# Mutating an antibody against a molybdopterin synthase sulfur carrier subunit

The target is the molybdopterin synthase sulfur carrier subunit from Pseudomonadota: MLQVDLSFDLQHFSHGLESLQIEAATVRELLEKLDIRFPGLSAKIQKDMAVTINGVIYEDALLEPIEDGSEIYFIPKISGG

The starting antibody Fv, with heavy (HC) and light (LC) chains each numbered sequentially: VH: QVQLVESGGGLVKPGGSLRLSCAASGFTFGDAWVSWVRQAPGKGLEWVGRILKKSNGFTTDYAAPVKGRFTFSRDDSKNTLYLQMSSLKTEDTALYYCTTIEAGKLEDEPPKDYWGQGTLVTVSS VL: DIQMTQSPSSLSASVGDRVTITCRASQSISRALNWYQQKPGKAPKFLIYAASYLLGGVPSRFRGSGSGTDFTLTISSLQPEDFATYYCQQWFDYPDTFGQGTKVEIK

Backbone model:
């Protein structure tokens, strides 16, 4: 199970939920599962956010593997646009 | 058991003011985003606005017809929300509900909704 | 604001009938759409989350479907307790607008 933290920018889609536990082996699978539960969340993350896995930042992370028990959170991409 | 109870409704003249309350029990109110929804007699449901929780800075969002006239606030120590209405109009006549959705923290946990029974505001000359 | 248009505004049906109610959004809302049931004098009751997820305690004869702009609520075999008004609500972007409602009446 992964620990996934949703930043303020994402909480619109989660109805204010700040964290959840979910099982996924890749960032792509994680985003798909998040979007099933919270429609629109995957598109928002892919457009505006970088993925952090155990403190390491990935801006183009879709195929990145995720080890079980990892901590996942999202930060805004720098240089907006 | 989760319960939301609205109060403070009544008869008021156009241009008047009224303060509604929404008291919550049976869940951690400070963890909730809460919406106000109204329903004019014999009409459909209309979203009025929402107030977010402390970790979100208590941000508020209002529907256009009420923006500038309605103010949401909350007192988490009393587990209560407030809707301060001013410059009331006859079109504000409605049953006012507070409502919230609780999203599950586990992958397969279903969301839950909570609605109060509403408090009636009548704006009439 | 995202406008939600329900169709029909009302319908008459008999117990056992299949009933279909539609909701159309003025722009794509993904699956960010909920369905509510409301009986006279009662608060709305949450039926379906995110277009198709049936809430606990809601009978399996209720089914939601759709994505983007076009959504349906279907009752496969109408029961006496299903005579009510049904609302869709989008939450893709605030304000969280409702459809105008569909009243389901006994024929």
């Amino acid at each position: 199970m992964l620990q996934v933290d949703l930043s303020f920018d994402l909480q619109h889609f989660s109805h204010g939920l700040e964290s959840l536990q979910i099982e996924a082996a890749t960032v792509r699978e994680l985003l798909e599962k998040l979007d099933i539960r919270f429609p629109g969340l995957s598109a928002k993350i892919q457009k505006d956010m970088a993925v952090t896995i155990n403190g390491v930042i990935y801006e183009d992370a879709l195929l990145e593997p995720i080890e079980d028990g990892s901590e996942i959170y999202f930060i805004p991409k720098i240089s907006g646009g | 058991q989760v319960q939301l109870v609205e109060s403070g409704g009544g008869l008021v003249k156009p241009g008047g003011s009224l303060r509604l309350s929404c008291a919550a029990s049976g869940f951690t109110f400070g963890d909730a985003w809460v919406s106000w929804v109204r329903q004019a007699p014999g009409k459909g449901l209309e979203w009025v606005g929402r107030i977010l929780k402390k970790s979100n800075g208590f941000t508020t969002d209002y529907a256009a017809p009420v923006k500038g006239r309605f103010t949401f606030s909350r007192d988490d120590s009393k587990n209560t929300l407030y809707l301060q209405m001013s410059s009331l109009k006859t079109e504000d006549t409605a049953l006012y509900y507070c409502t919230t959705i609780e999203a599950g923290k586990l992958e397969d946990e279903p969301p839950k909704d909570y609605w109060g029974q509403g408090t009636l505001v009548t704006v009439s000359s | 604001d995202i406008q939600m248009t329900q169709s029909p505004s009302s319908l008459s049906a008999s117990v056992g009938d299949r009933v279909t109610i539609t909701c159309r959004a003025s722009q794509s809302i993904s699956r960010a759409l909920n369905w509510y049931q409301q009986k006279p004098g009662k608060a709305p009751k949450f039926l379906i989350y995110a277009a198709s997820y049936l809430l606990g305690g809601v009978p399996s004869r209720f089914r939601g479907s759709g994505s983007g702009t076009d959504f349906t609520l279907t009752i496969s075999s109408l029961q006496p307790e299903d005579f009510a008004t049904y609302y869709c609500q989008q939450w893709f972007d605030y304000p969280d607008t409702f459809g105008q409602g569909t009243k389901v009446e006994i024929k």

All structures and effects here are model predictions, and none has been tested experimentally.

## 1. HC L52G and LC P95L

Problem: Is HC L52G with LC P95L expected to enhance or reduce affinity?

Solution: It is expected to reduce it. HC L52, in CDR-H2, rests against target F8, and glycine has no side chain to continue that hydrophobic contact. HC W33 also loses touch with target H15. LC 95 makes no lasting contact as either residue, though removing a proline could reshape CDR-L3. The starting design remains the current lead.

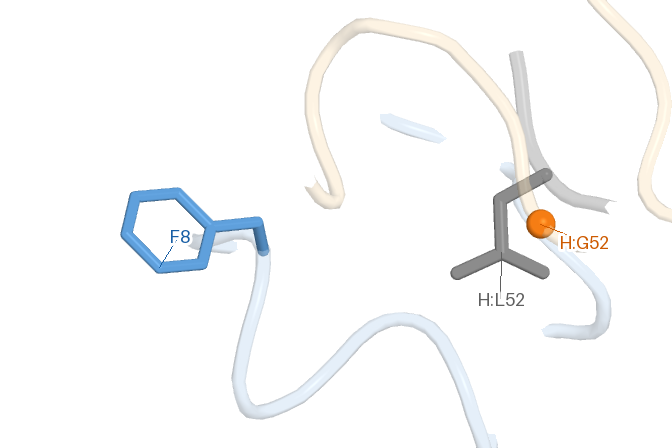
HC L52G beside target F8, with the old side chain gray, the new one orange and target residues blue. In every panel, a dashed line is a polar contact in that particular model; the text goes by what most predictions agree on, which may be fewer bonds.

## 2. LC Y49K and F92L

Problem: Rank LC Y49K plus F92L against the current lead: which is predicted to bind more strongly?

Solution: The current lead, by a wide margin. LC Y49 is a framework residue that lies against target H15 and hydrogen-bonds to both H15 and the R37 backbone. Lysine only grazes target R37 and F38, and brings positive charge toward an arginine. LC 92 keeps its backbone hydrogen bond to target H12, making the lost tyrosine the likelier cause.

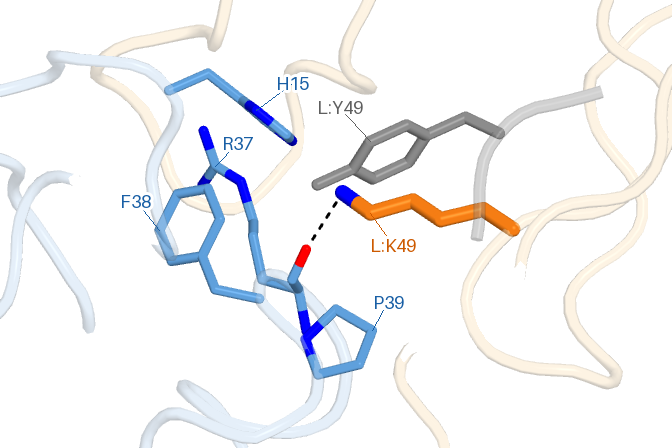
LC Y49K with target H15, R37, F38 and P39.

## 3. HC N56S with LC R31N and D93E

Problem: Evaluate the predicted effect on affinity of HC N56S, LC R31N and LC D93E.

Solution: Predicted affinity falls sharply, and the variant has no reliable binding position. In the current lead, HC N56 touches target F8 and hydrogen-bonds to Q11. LC R31, in CDR-L1, reaches the target's D35 backbone and P39, while LC D93 only brushes H12. The shorter serine and asparagine may fall short of their partners, but their effects cannot be separated.

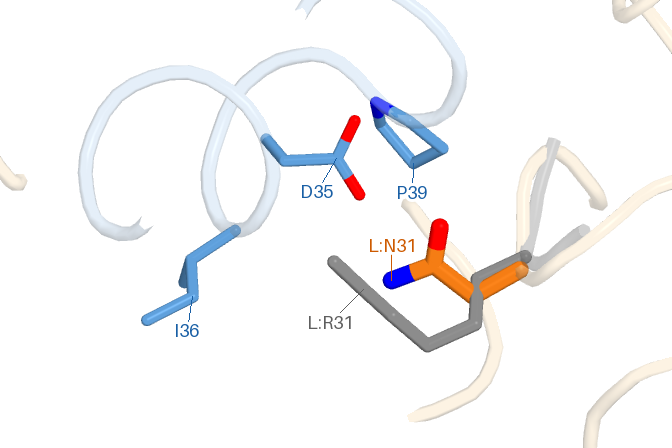
LC R31N near target D35, I36 and P39, with the variant overlaid on the earlier design's pose.

## 4. HC K53R and S55G with LC F92L

Problem: What do HC K53R, HC S55G and LC F92L do to the modelled strength of the complex?

Solution: Nothing notable, so the current lead stays. Arginine at HC 53 preserves lysine's salt bridge to target E18 and its hydrogen bond to the G16 backbone, and adds a bond to Q11. Glycine at HC 55 gives up serine's hydrogen bond to target E18. LC L92 still bonds to target H12 and now touches F13. Gains and losses may simply cancel.

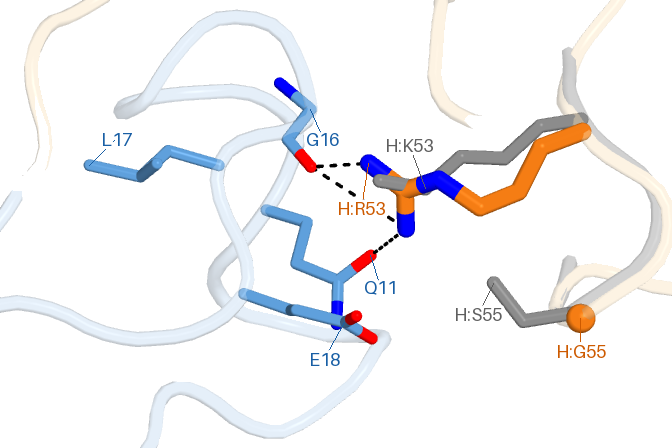
HC K53R and S55G with target Q11, G16, L17 and E18.

## 5. LC R31V and F92L

Problem: Suppose someone swaps in LC R31V and F92L. Would that be a predicted upgrade for binding?

Solution: No, a large downgrade. Valine at LC 31 still meets target P39 but cannot donate arginine's hydrogen bond to the D35 backbone. LC L92 makes the same contacts as in the neutral variant 4, which points toward position 31. Hydrophobic contact alone seems insufficient there.

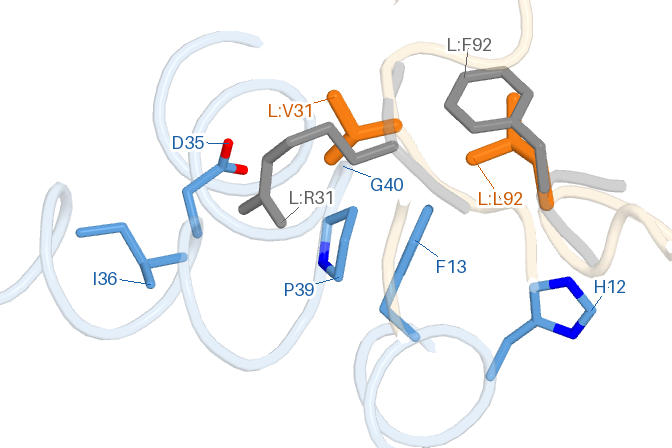
LC R31V and F92L with target H12, F13, D35 and P39.

## 6. HC L106K and E107T with LC R31M

Problem: Are HC L106K, HC E107T and LC R31M together expected to enhance or reduce affinity?

Solution: They are expected to reduce it greatly, leaving the docking uncertain. In the current lead, HC E107 anchors CDR-H3 through a salt bridge to target K33, contact with I22 and hydrogen bonds to Q21, E23 and R37. Threonine is shorter and uncharged. Lysine at HC 106, whose backbone bonds to target R37, adds positive charge nearby, and methionine removes the polar tip of LC R31. Any of these could contribute.

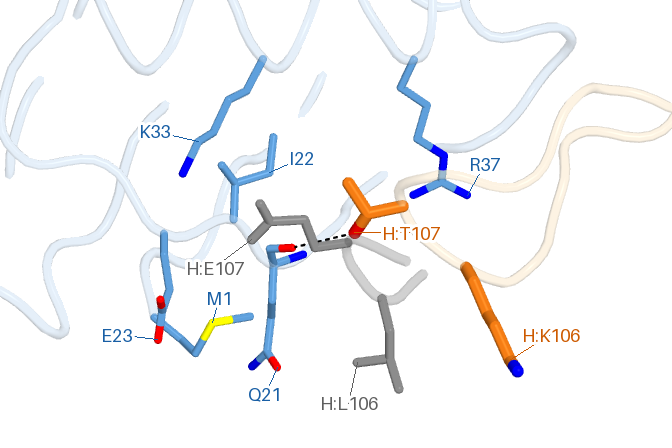
HC E107T and L106K with target Q21, I22, E23, K33 and R37.

## 7. HC L106M and E107W with LC Y49F

Problem: Which should bind more strongly, the current lead or a variant with HC L106M, HC E107W and LC Y49F?

Solution: The current lead is predicted to be far stronger, and the variant cannot be placed with confidence. Methionine is a mild change at HC 106, but tryptophan at HC 107 puts a bulky neutral ring where a carboxylate pairs with target K33. Phenylalanine at LC 49 lacks the hydroxyl that tyrosine uses for hydrogen bonding. Both polar losses are plausible causes.

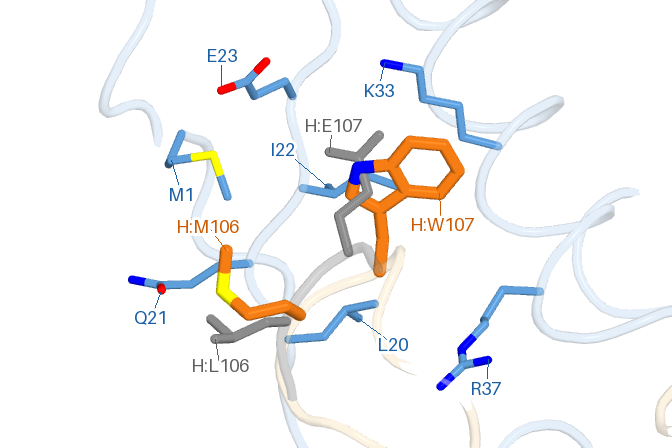
HC E107W and L106M with target Q21, I22, E23, K33 and R37.

## 8. HC G104P and E107F with LC Y49V

Problem: How does predicted affinity respond to HC G104P, HC E107F and LC Y49V?

Solution: It drops steeply, with no dependable binding mode. The HC G104 backbone normally hydrogen-bonds to target R37, and proline may forbid the loop shape this requires. Phenylalanine at HC 107 cannot form the salt bridge to target K33, and valine at LC 49 offers target H15 neither ring nor hydroxyl. No single mutation can be blamed.

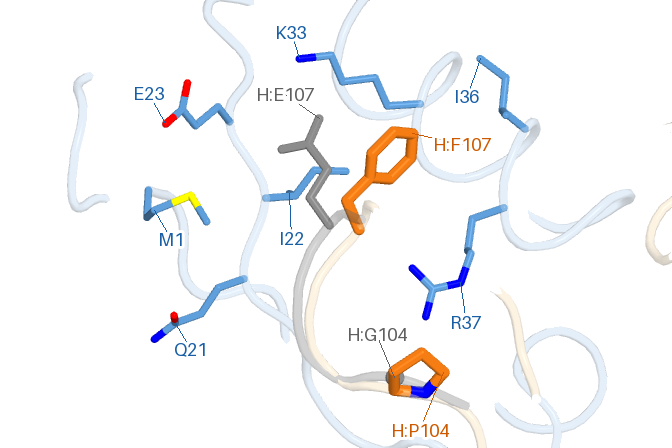
HC E107F and G104P with target Q21, I22, K33 and R37.

## 9. HC W33L and K105I

Problem: What do HC W33L and K105I do to the computed strength of the complex?

Solution: They weaken it. The broad ring of HC W33, in CDR-H1, covers target Q11, H12, H15 and G16, while leucine holds none of them. HC 105 loses its backbone pairing with target Q21. The antibody also shifts, pulling HC A103 off target L17 and F38 and breaking the bond from HC G104 to R37. New contacts elsewhere apparently fail to compensate.

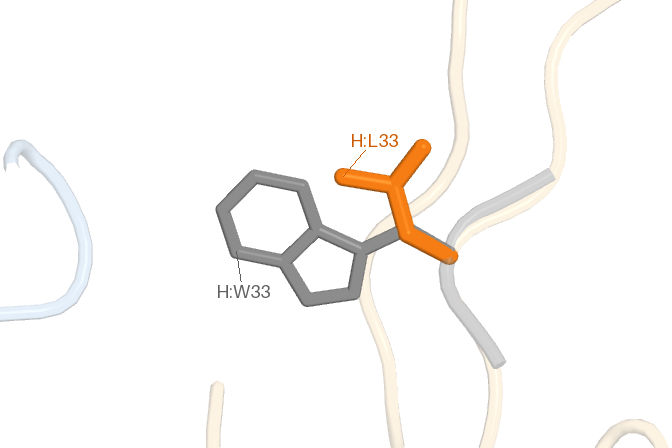
HC W33L with the old binder overlaid on the new pose, where no target residue is near enough to draw.

## 10. HC K53E, I101L and K105I

Problem: Would swapping in HC K53E, I101L and K105I be an upgrade for predicted binding?

Solution: No, a downgrade. Glutamate at HC 53 replaces the salt bridge to target E18 with a like-charge encounter and loses the bond to G16. HC L101 touches target H15 as isoleucine does, and HC I105 keeps the Q21 backbone pairing this time. Charge reversal is the likeliest explanation, consistent with arginine being tolerated in variant 4.

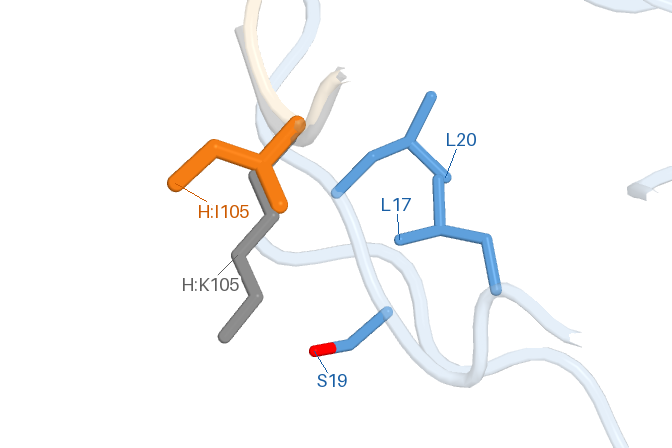
HC K105I near target L17, S19 and L20.

## 11. HC K105E and LC F92W

Problem: Is HC K105E with LC F92W expected to enhance or reduce affinity?

Solution: It is expected to enhance it, and this variant becomes the current lead. Tryptophan at LC 92 keeps the backbone bond to target H12, and its larger ring reaches G40. HC 105 still pairs with target Q21 through its backbone, so the contacts show no clear role for the new charge. The added aromatic surface may help, but neither mutation is tried alone.

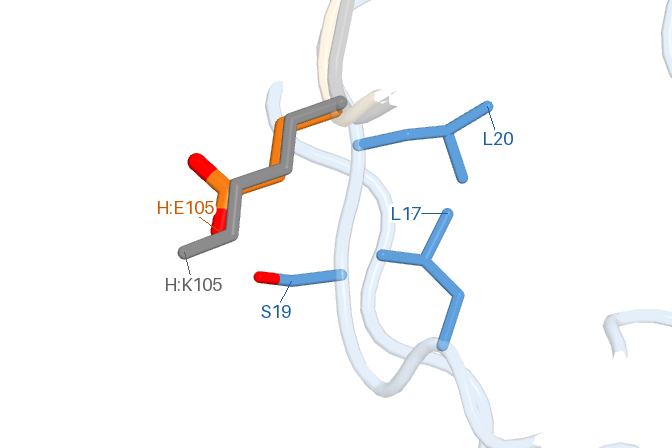
HC K105E near target L17, S19 and L20.

## 12. HC E107D and LC W91E

Problem: Rank HC E107D plus LC W91E against the current lead for predicted binding.

Solution: The current lead is far ahead, and the variant finds no convincing position on the target. Aspartate at HC 107 keeps the charge but is a carbon shorter, perhaps too short for target K33. LC W91, in CDR-L3, nestles against target F13, H15 and P39 and bonds to H12 through its backbone. Glutamate is a poor match for that largely nonpolar patch. Either change could be responsible.

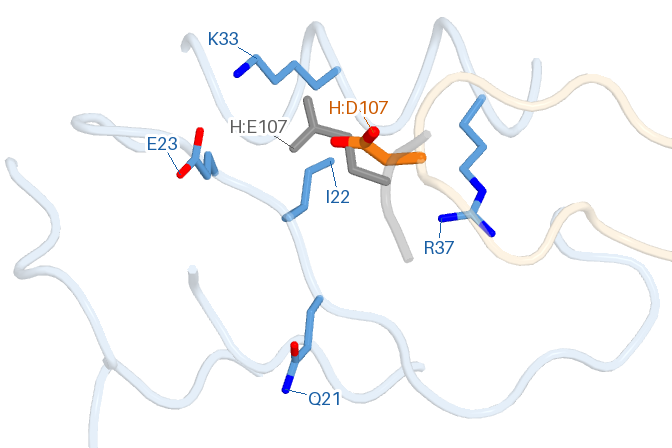
HC E107D with target Q21, I22, E23, K33 and R37.

## 13. HC I101L and LC Y94P

Problem: Evaluate the predicted effect of HC I101L and LC Y94P on affinity.

Solution: Predicted affinity increases, making this the current lead. Leucine at HC 101 retains the contact with target H15. LC Y94 has no persistent contact, and proline only skims target H12, though it might stiffen CDR-L3. Elsewhere, LC R31 gains a salt bridge to target D35. The contacts at the mutated positions do little to explain the gain.

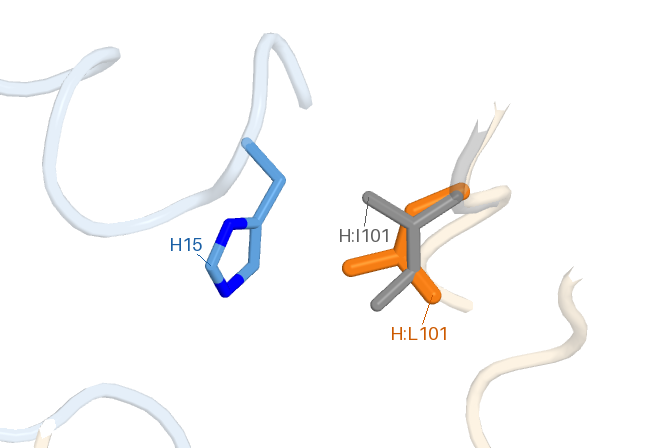
HC I101L beside target H15.

## 14. HC D31K, A103M and L106R

Problem: What do HC D31K, A103M and L106R do to the modelled strength of the complex?

Solution: They strengthen it, and all are carried into the current lead. Alanine at HC 103 touches target L17 and F38, while the longer, flexible methionine also reaches H15 and R37, plausibly filling spare room. HC 106 trades leucine's contact with target Q21 and backbone bond to R37 for a hydrogen bond to Q21. HC 31 goes from no regular contact to grazing target G16, and HC K53 gains a bond to Q11. The credit belongs to the combination.

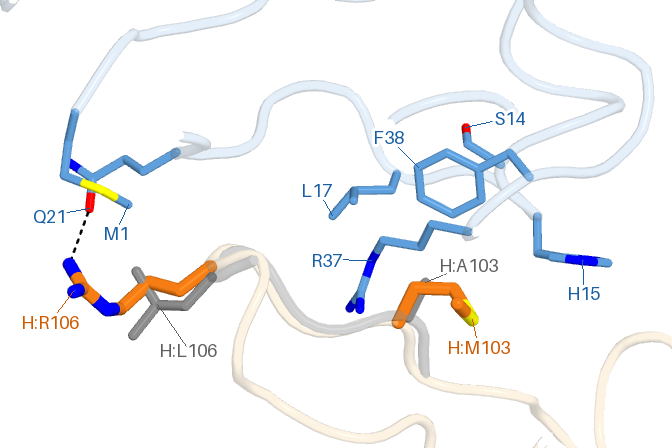
HC A103M and L106R with target H15, L17, Q21, R37 and F38.

## 15. HC R50D with LC A50P and W91K

Problem: Suppose someone introduces HC R50D, LC A50P and LC W91K. Is that a predicted upgrade?

Solution: No, a major downgrade. Lysine at LC 91 keeps only target H15, losing tryptophan's contacts with F13 and P39 and the backbone bond to H12. Proline at LC 50 gives up alanine's contact with target P39, and aspartate at HC 50 loses arginine's faint touch on H12. HC L101 and LC W92 also slip off target H15 and F13, respectively. As in variant 12, a charged side chain seems a poor substitute for LC W91.

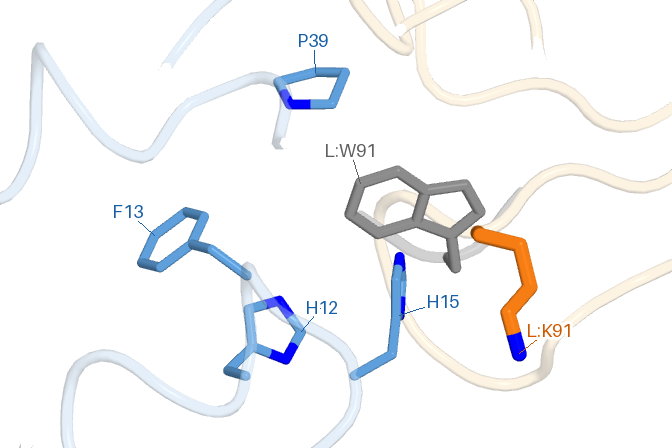
LC W91K with target H12, F13, H15 and P39.

## 16. HC W33I and LC Y49L

Problem: Is HC W33I with LC Y49L expected to enhance or reduce affinity?

Solution: It is expected to reduce it substantially. Isoleucine at HC 33 holds target H15 and G16 but misses Q11 and H12. Leucine at LC 49 still touches target H15 but loses tyrosine's hydrogen bonds to H15 and R37. CDR-H2 also loosens, with HC L52 leaving target F8 and HC N56 losing its bond to Q11. Smaller aliphatic side chains appear to do only part of these rings' work.

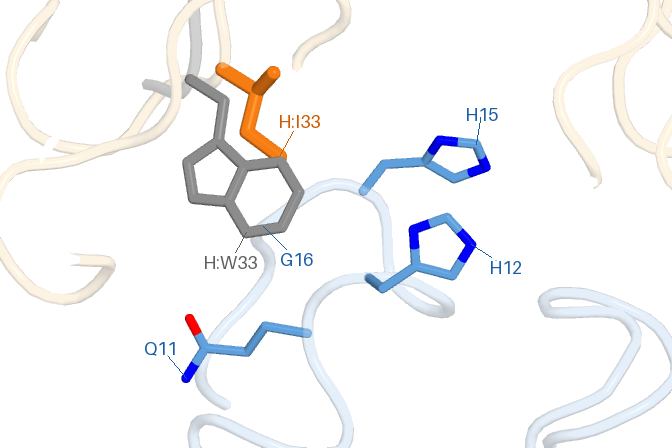
HC W33I with target Q11, H12, H15 and G16.

## What this target wants from a binder

The best design is variant 14, which carries HC D31K, I101L, A103M, K105E and L106R, and LC F92W and Y94P. It has a confidently modelled interface and is predicted to bind far better than the starting antibody.

Its sequence: VH: QVQLVESGGGLVKPGGSLRLSCAASGFTFGKAWVSWVRQAPGKGLEWVGRILKKSNGFTTDYAAPVKGRFTFSRDDSKNTLYLQMSSLKTEDTALYYCTTLEMGEREDEPPKDYWGQGTLVTVSS VL: DIQMTQSPSSLSASVGDRVTITCRASQSISRALNWYQQKPGKAPKFLIYAASYLLGGVPSRFRGSGSGTDFTLTISSLQPEDFATYYCQQWWDPPDTFGQGTKVEIK

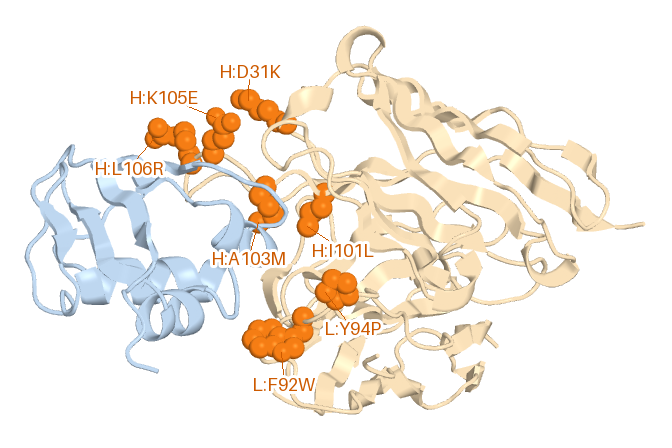
The final complex, with the target pale blue, the binder pale orange and side chains that differ from the start as orange spheres.

Because every variant combines mutations, preferences at single positions are inferences. The predictions favor aromatic rings around the target's Q11 to G16 stretch and P39: tryptophan at HC 33 and LC 91, and tyrosine, with its hydroxyl, at LC 49. They also favor long, complementary charged side chains, with HC E107 facing target K33, lysine or arginine at HC 53 facing E18, and LC R31 facing D35. HC L52 and N56 against target F8 and Q11, and the CDR-H3 backbone bonds to target Q21 and R37, look worth preserving.

Room to improve appears beside these anchors, in combinations that include a longer hydrophobic side chain at HC 103 and a larger ring at LC 92. The predictions argue against shrinking the key aromatics or swapping them for charges, facing target E18 with an acid, and shortening or neutralizing HC E107 or LC R31.